Student: The target is a baseplate protein J-like domain-containing protein, or possibly one domain of it: MTWALEVPGVTRAWCRPHYMGLGTVGVFFMRDDDLNPVPDEQACATVKAYIERQRPVTAELYVFAPKPRAIDFDIRLSPDDEATRTAVVENLSDLLEREGALGVTVLESHLRQAISGALGERDHKLLQPVDDVALQPNEIPVMGAAKWQ

The starting minibinder is: DDEIYEAEVLRRAPDAAEFRLTNRTAGRSTRVFVYLAGGEPVIESTGPLDDDEKTLAAVIFFRIWEANRAQ

The predicted pose of the binder on its target:
């Protein structure tokens, strides 16, 4: 078997037992290799039909697209130049990609660590978010806008 | 009630995938391999899988099968 690192399709999936109440199961998935990684209703229906055809249903199956939660940043940066801003945004985006998952809490301390690790950063203040960002059970974090003070 | 399972694809081929399956509540991870043998899905793992974990494996397998048909 020869493994390839890039094939279009599902790259992440989640299962929440009892998501719609007892006796149910909620399944969420992403197509991270697509231009729009969030599946549409048709993709969800197709996955549901496939799963139901392949195995006996022991719980009522629901298939959902995750809801993107954009996290906006308000940062005072020193030095505040374009190269340092870019490095900060890249590090924050990489953090959300690495640690982001369905319904996670994005840790404020990890956000500060990512900003501090940016090439060229000497000091900063994270003005927003001021605390951990708790996501809803169906949400996935994505990089939002960055504002510079 | 707040149980959540996560599957992340580590490697994939047109007819196979290796993924990490995590029970986030328990903090345990298992390596899982899904592939076609004679047109039928085969699931191999480093330990036993419960019904919810098998459902996630089916999602991964379906996407491999769908990608093959799209060619």
């Amino acid at each position: 078997m020869t493994w390839a690192l890039e094939v279009p399709g599902v790259t992440r999936a989640w299962c929440r037992p009892h998501y719609m109440g007892l006796g149910t199961v909620g399944v969420f998935f992403m197509r991270d290799d697509d231009l729009n990684p969030v599946p549409d209703e048709q993709a969800c229906a197709t996955v549901k039909a496939y799963i139901e055809r392949q195995r006996p249903v022991t719980a009522e199956l629901y298939v959902f697209a995750p809801k993107p939660r954009a996290i906006d940043f308000d940062i005072r940066l020193s030095p505040d130049d374009e190269a340092t801003r870019t490095a900060v945004v890249e590090n924050l985006s990489d953090l959300l990609e690495r640690e982001g998952a369905l319904g996670v809490t994005v840790l404020e301390s990890h956000l500060r660590q990512a900003i501090s690790g940016a090439l060229g950063e000497r000091d900063h203040k994270l003005l927003q978010p001021v605390d951990d960002v708790a996501l809803q059970p169906n949400e996935i974090p994505v990089m939002g806008a960055a504002k510079w003070q | 009630d707040d149980e959540i399972y996560e599957a992340e694809v580590l490697r994939r081929a047109p007819d196979a995938a290796e993924f990490r399956l995590t029970n986030r509540t328990a903090g345990r991870s298992t390596r899982v391999f899904v592939y076609l043998a004679g047109g039928e899905p085969v699931i191999e793992s480093t330990g036993p899988l419960d019904d919810d974990e098998k459902t996630l494996a089916a999602v991964i397998f379906f996407r491999i099968w769908e990608a093959n048909r799209a060619q």

How does it sit?

Tutor: Every structure and outcome here is computed, not measured. The binder's first strand pairs with the target's backbone at T11, A13 and C15. Its helix covers the neighbouring, largely nonpolar surface, from target P17 across to Y50.

Student: Binder loop residue R24 hydrogen-bonds to the backbone of target L102, near the like-charged target R16. How would R24Y fare?

Tutor: Likely on par with the start. Tyrosine makes no lasting contact, so losing the bond may offset relieving the repulsion.

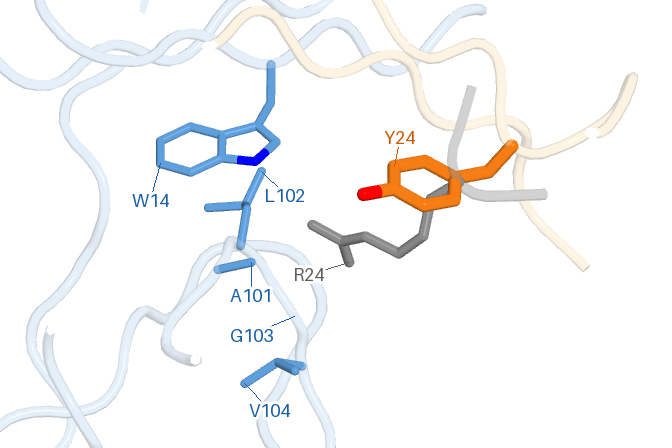
R24Y near target W14 and L102, with old side chains gray, new ones orange and target residues blue. Here and below, any dashes link polar atoms that lie close in one sampled model; the text counts only contacts that most of the models share.

Student: Strand residue Y5 and helix residue D52 both touch target C15 and P17. Do Y5W, R24V and D52V together improve affinity?

Tutor: No, predicted affinity is poorer. The model cannot place this mutant reliably, and no single mutation can be blamed.

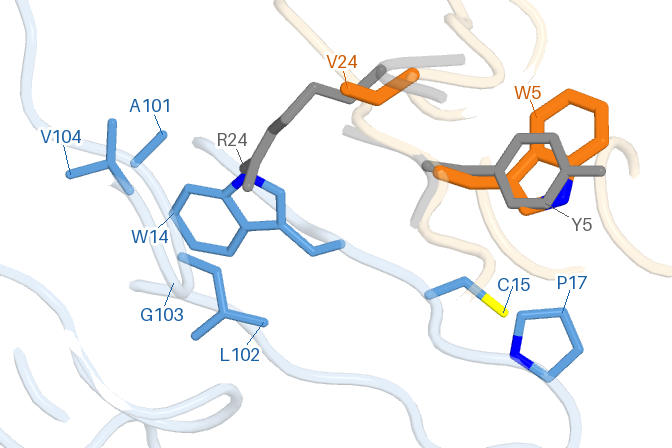
Y5W and R24V with target C15, P17 and L102.

Student: Helix residue L56 rests on target A13, W14 and C15. What's the verdict on L56Y?

Tutor: Very unfavourable, with much weaker predicted binding and no dependable placement. Tyrosine is probably too bulky against that strand.

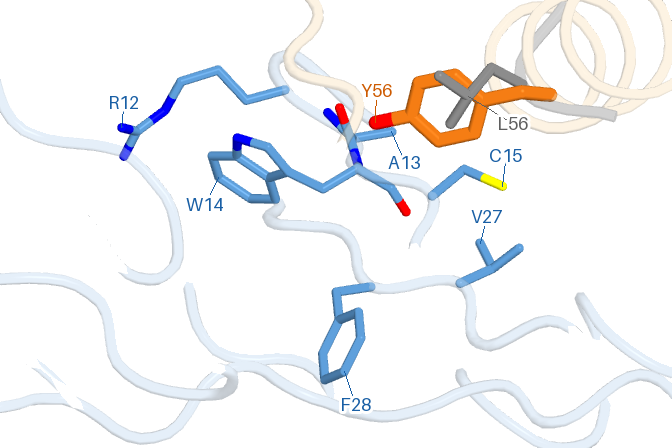
L56Y beside target A13, W14 and C15.

Student: And were the same leucine to change through L56W?

Tutor: Likely far worse than the start, again with an uncertain pose. A larger ring presumably meets the same shortage of room.

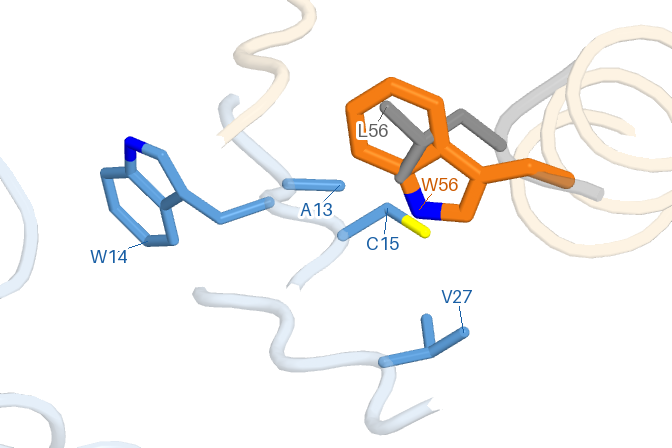
L56W with target A13, C15 and V27.

Student: A17, on the binder's second strand, grazes target W3. Does A17W give better affinity?

Tutor: No, it is predicted to be poorer. No trustworthy pose emerges, so contacts cannot explain why.

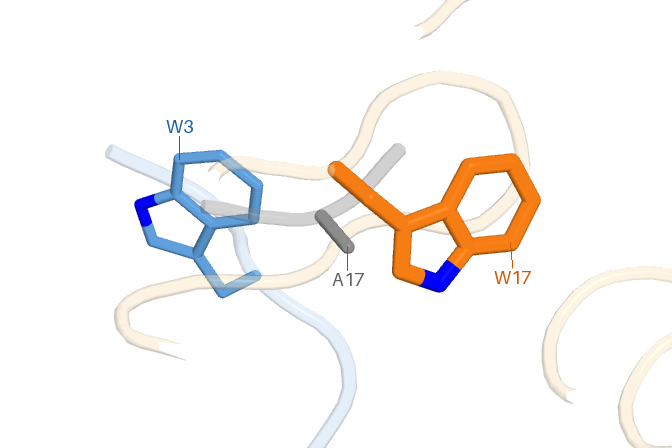
A17W near target W3.

Student: Binder loop residue I4 touches target W14, R16 and L102. On the helix, F61 brushes target Y50, while F62 lies against T46, V47 and Y50. What about I4A, F61D and F62Y?

Tutor: Predicted binding is much weaker, and the pose is unresolved. Each mutation reduces nonpolar character, which could matter, but their effects are inseparable.

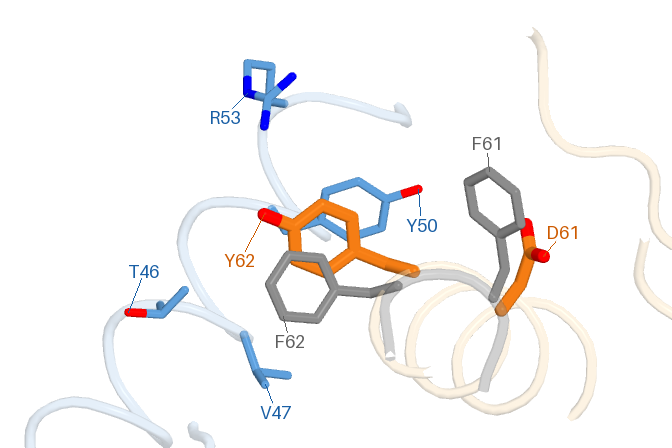
F62Y and F61D with target T46, V47 and Y50.

Student: Binder D52 sits against target C15 and P17. How would D52Y fare?

Tutor: Likely better than the start, and it becomes the current lead. Tyrosine keeps those contacts and reaches target V25. A ring plausibly suits this nonpolar patch better than a carboxylate, which is costly to strip of water.

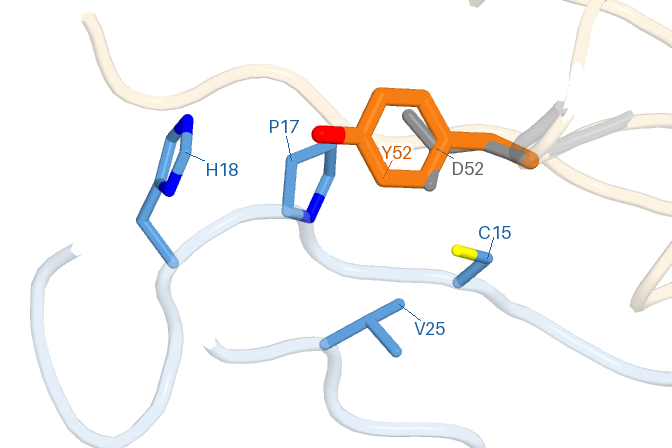
D52Y with target C15, P17 and V25.

Student: On that lead, L56 still covers target A13 to C15. Does L56Q raise affinity?

Tutor: No, computed affinity falls sharply, with no reliable pose. Glutamine is near leucine in size, so burying its polar amide is the likely problem.

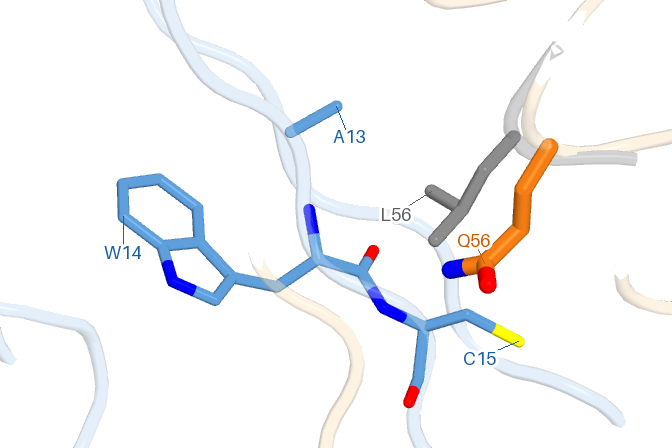
L56Q against target A13, W14 and C15.

Student: Binder V9 pairs with target T11. Binder R12 bonds to the backbone of target A4 and V7 and forms a salt bridge with D32, while F61 skims target Y50. What's the verdict on V9T, R12M and F61Y?

Tutor: Neutral, with predicted binding about unchanged. Threonine adds a hydrogen bond to target T11, and tyrosine settles against Y50. Methionine keeps the A4 pairing but loses the V7 bond and the salt bridge. Gains and losses may cancel, and the lead stays.

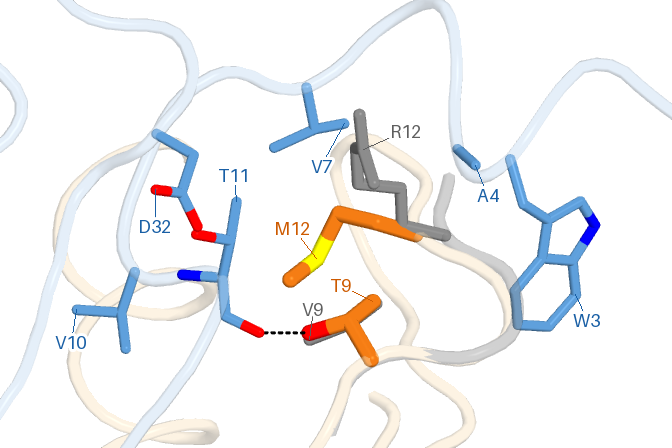
R12M and V9T with target A4, V7, T11 and D32.

Student: Binder Y52 covers target C15, P17 and V25. How would Y52S compare?

Tutor: Likely worse than the current lead. Serine hardly reaches C15 and P17 and misses V25, suggesting that coverage matters here.

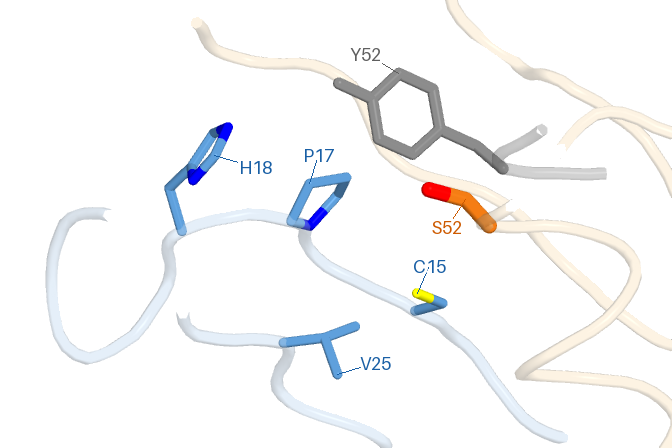
Y52S near target C15, P17 and V25.

Student: Does L56A, at the leucine over target A13 to C15, give better affinity?

Tutor: No, modelled affinity is poorer. Alanine touches only target C15, which binder Y52 now loses. It probably underfills a space that leucine fits.

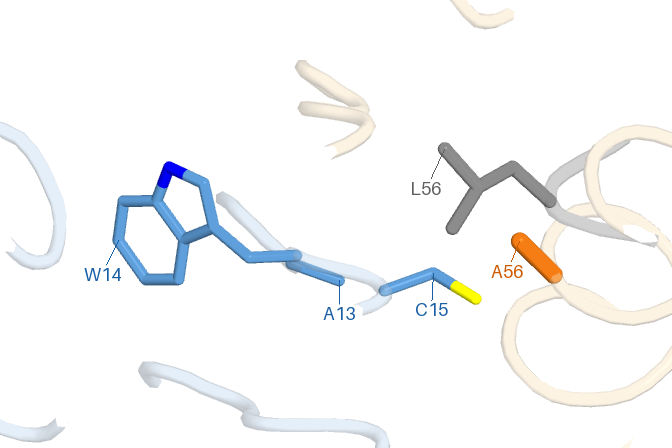
L56A with target A13, W14 and C15.

Student: Binder strand residue E8 just grazes target T11, R24 bonds to target L102 near R16, and P41, on the fourth strand, has no regular contact. What about E8R, R24H and P41T?

Tutor: Very favourable: predicted binding improves greatly, making this the current lead. Arginine hydrogen-bonds to the backbone of target E97 and G100 and lies against target R12, despite their like charge. H24 and T41 make no persistent contact. The long arginine's reach is a plausible explanation, but its contribution is not isolated.

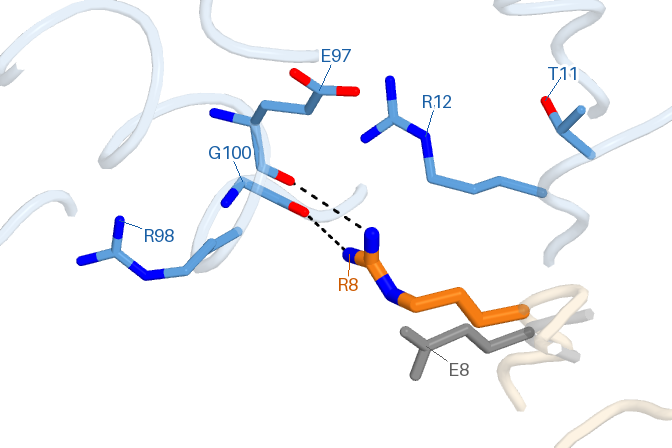
E8R with target R12, E97 and G100.

Student: In this lead, binder loop residue D2 forms a salt bridge with target R16, V9 lies on target T11, and Y52 covers its patch. How would D2K, V9G and Y52H fare?

Tutor: Likely far worse. Lysine loses the bridge, glycine keeps only the backbone pairing, and histidine misses target V25. Glycine may also loosen the strand, so several causes are possible.

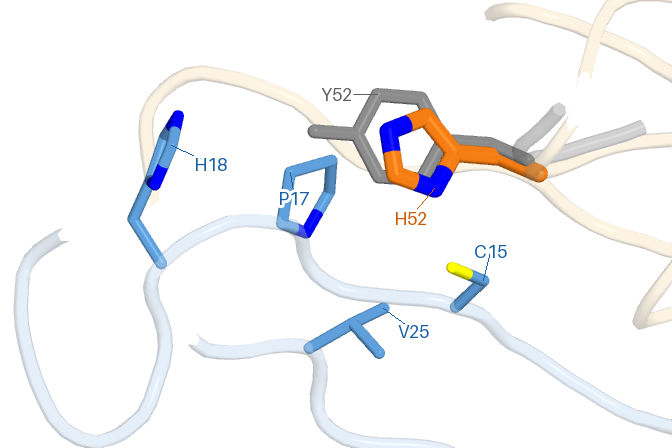
Y52H beside target C15, P17 and V25.

Student: Helix residue V59 nestles among target V10, A13 and I51. Does V59A improve affinity?

Tutor: No, expected affinity is lower. Alanine only skims V10 and I51, probably leaving a nonpolar hollow unfilled.

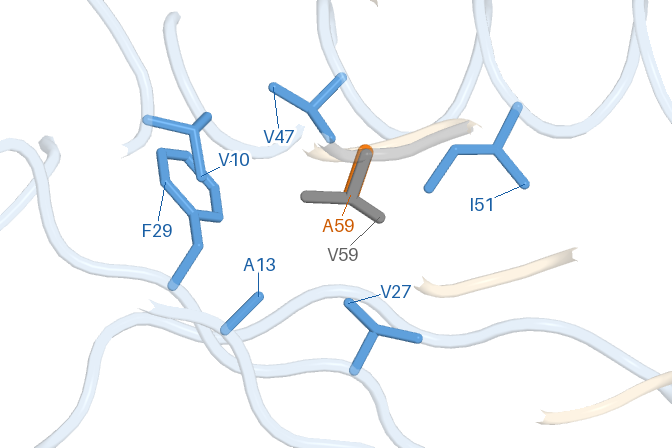
V59A among target V10, A13 and I51.

Student: Binder strand residues A13 and A16 touch target W3, with A16 also meeting M1. Binder F62 lies on target T46, V47 and Y50. What's the verdict on A13G, A16S and F62V?

Tutor: Unfavourable, with weaker predicted binding. Glycine merely brushes target L5, serine loses contact, and valine leaves the target helix and grazes W3. Reduced nonpolar packing at either site could be responsible.

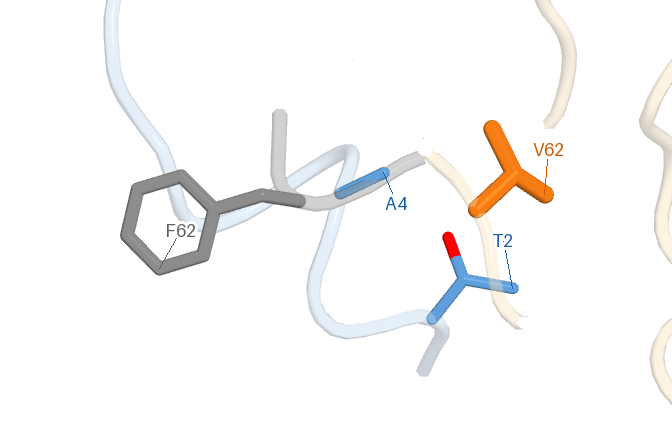
F62V with target T2 and A4.

Student: Binder Y5 pairs with target C15 and touches P17, A7 pairs with target A13, and L56 rests on that strand. How would Y5D, A7V and L56F fare?

Tutor: Likely far worse than the current lead, with no credible pose. Phenylalanine echoes the earlier rings at 56, though the strand mutations could also contribute.

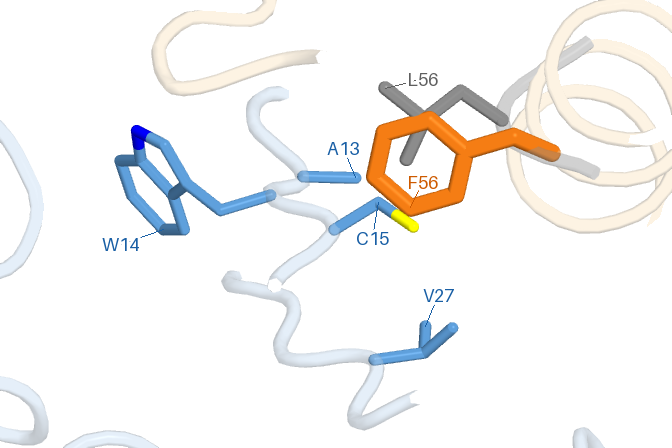
L56F beside target A13, W14 and C15.

Student: Binder I4 touches target W14, R16 and L102. Does I4L give better affinity?

Tutor: No, predicted affinity drops. Leucine keeps the same partners, although binder V59 loses target A13. Branching may matter, but the contacts don't clearly explain this.

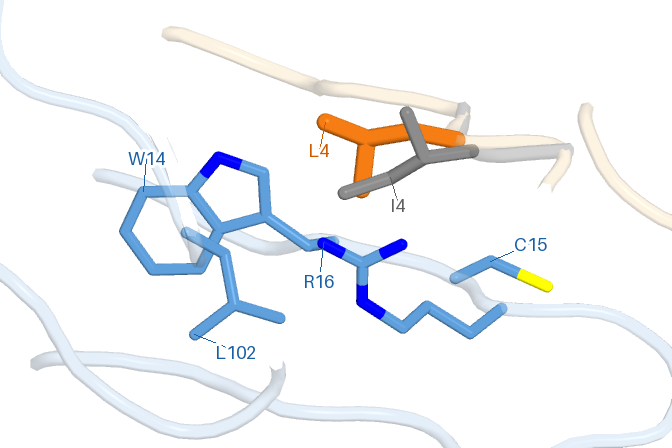
I4L with target W14, R16 and L102.

Student: Binder R8 bonds to target E97 and G100, strand residue R11 leans on target W3, and loop residue D15 brushes target M1. What about R8H, R11W and D15V?

Tutor: Computed binding is much weaker, and the placement is uncertain. Histidine may be too short for arginine's bonds, but the other mutations cloud that inference.

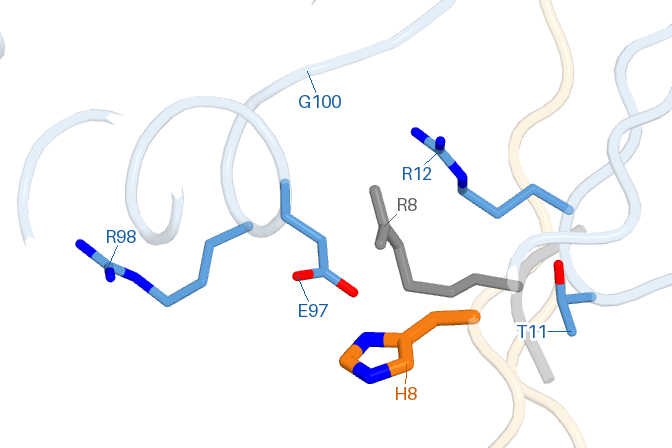
R8H near target R12, E97 and G100.

Student: Binder D2 bridges to target R16, R11 meets target W3, and Y52 covers target C15, P17 and V25. How would D2Q, R11Y and Y52A fare?

Tutor: Likely far worse. Q2 and Y11 lose contact, and A52 retains only C15. The binder shifts, and its R8 loses the bond to target E97. These losses may compound.

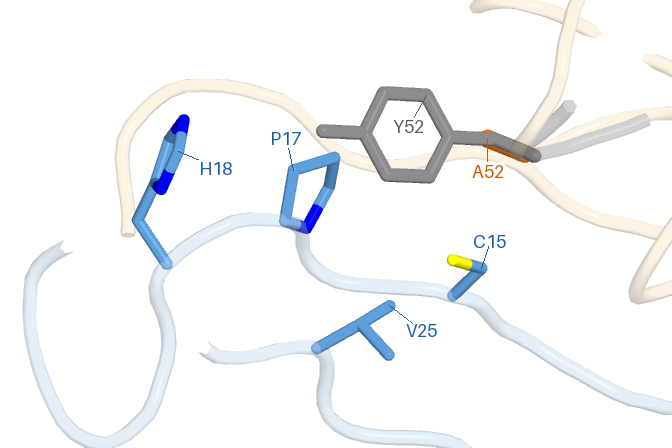
Y52A with target C15, P17 and V25.

Student: Which design comes out best overall?

Tutor: The one carrying D52Y, E8R, R24H and P41T, with a confidently modelled interface and far better predicted binding than the start: DDEIYEARVLRRAPDAAEFRLTNHTAGRSTRVFVYLAGGETVIESTGPLDDYEKTLAAVIFFRIWEANRAQ

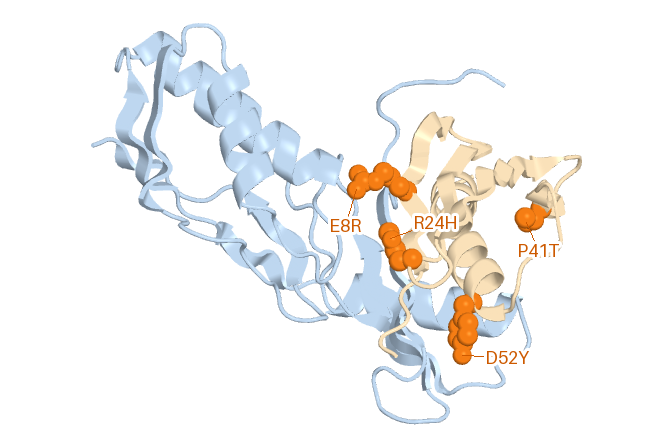
The final complex, with target pale blue, binder pale orange and side chains that differ from the start as orange spheres.

Student: So what does this target want from a binder?

Tutor: The predictions favor a strand paired along target T11 to C15, backed by well-fitted nonpolar helix residues. That means leucine at binder position 56, valine rather than alanine at 59, and tyrosine at 52 to reach target V25. In the loop, isoleucine is preferred to leucine at 4.

Evidence from combined mutations is less certain, but favors arginine at 8 reaching the target backbone, aspartate at 2 facing target R16, phenylalanine at 62 against the target helix, and packing around target W3. The predictions argue against rings, a polar amide or alanine at 56, tryptophan at 17, and shrinking the side chains at 52 and 59.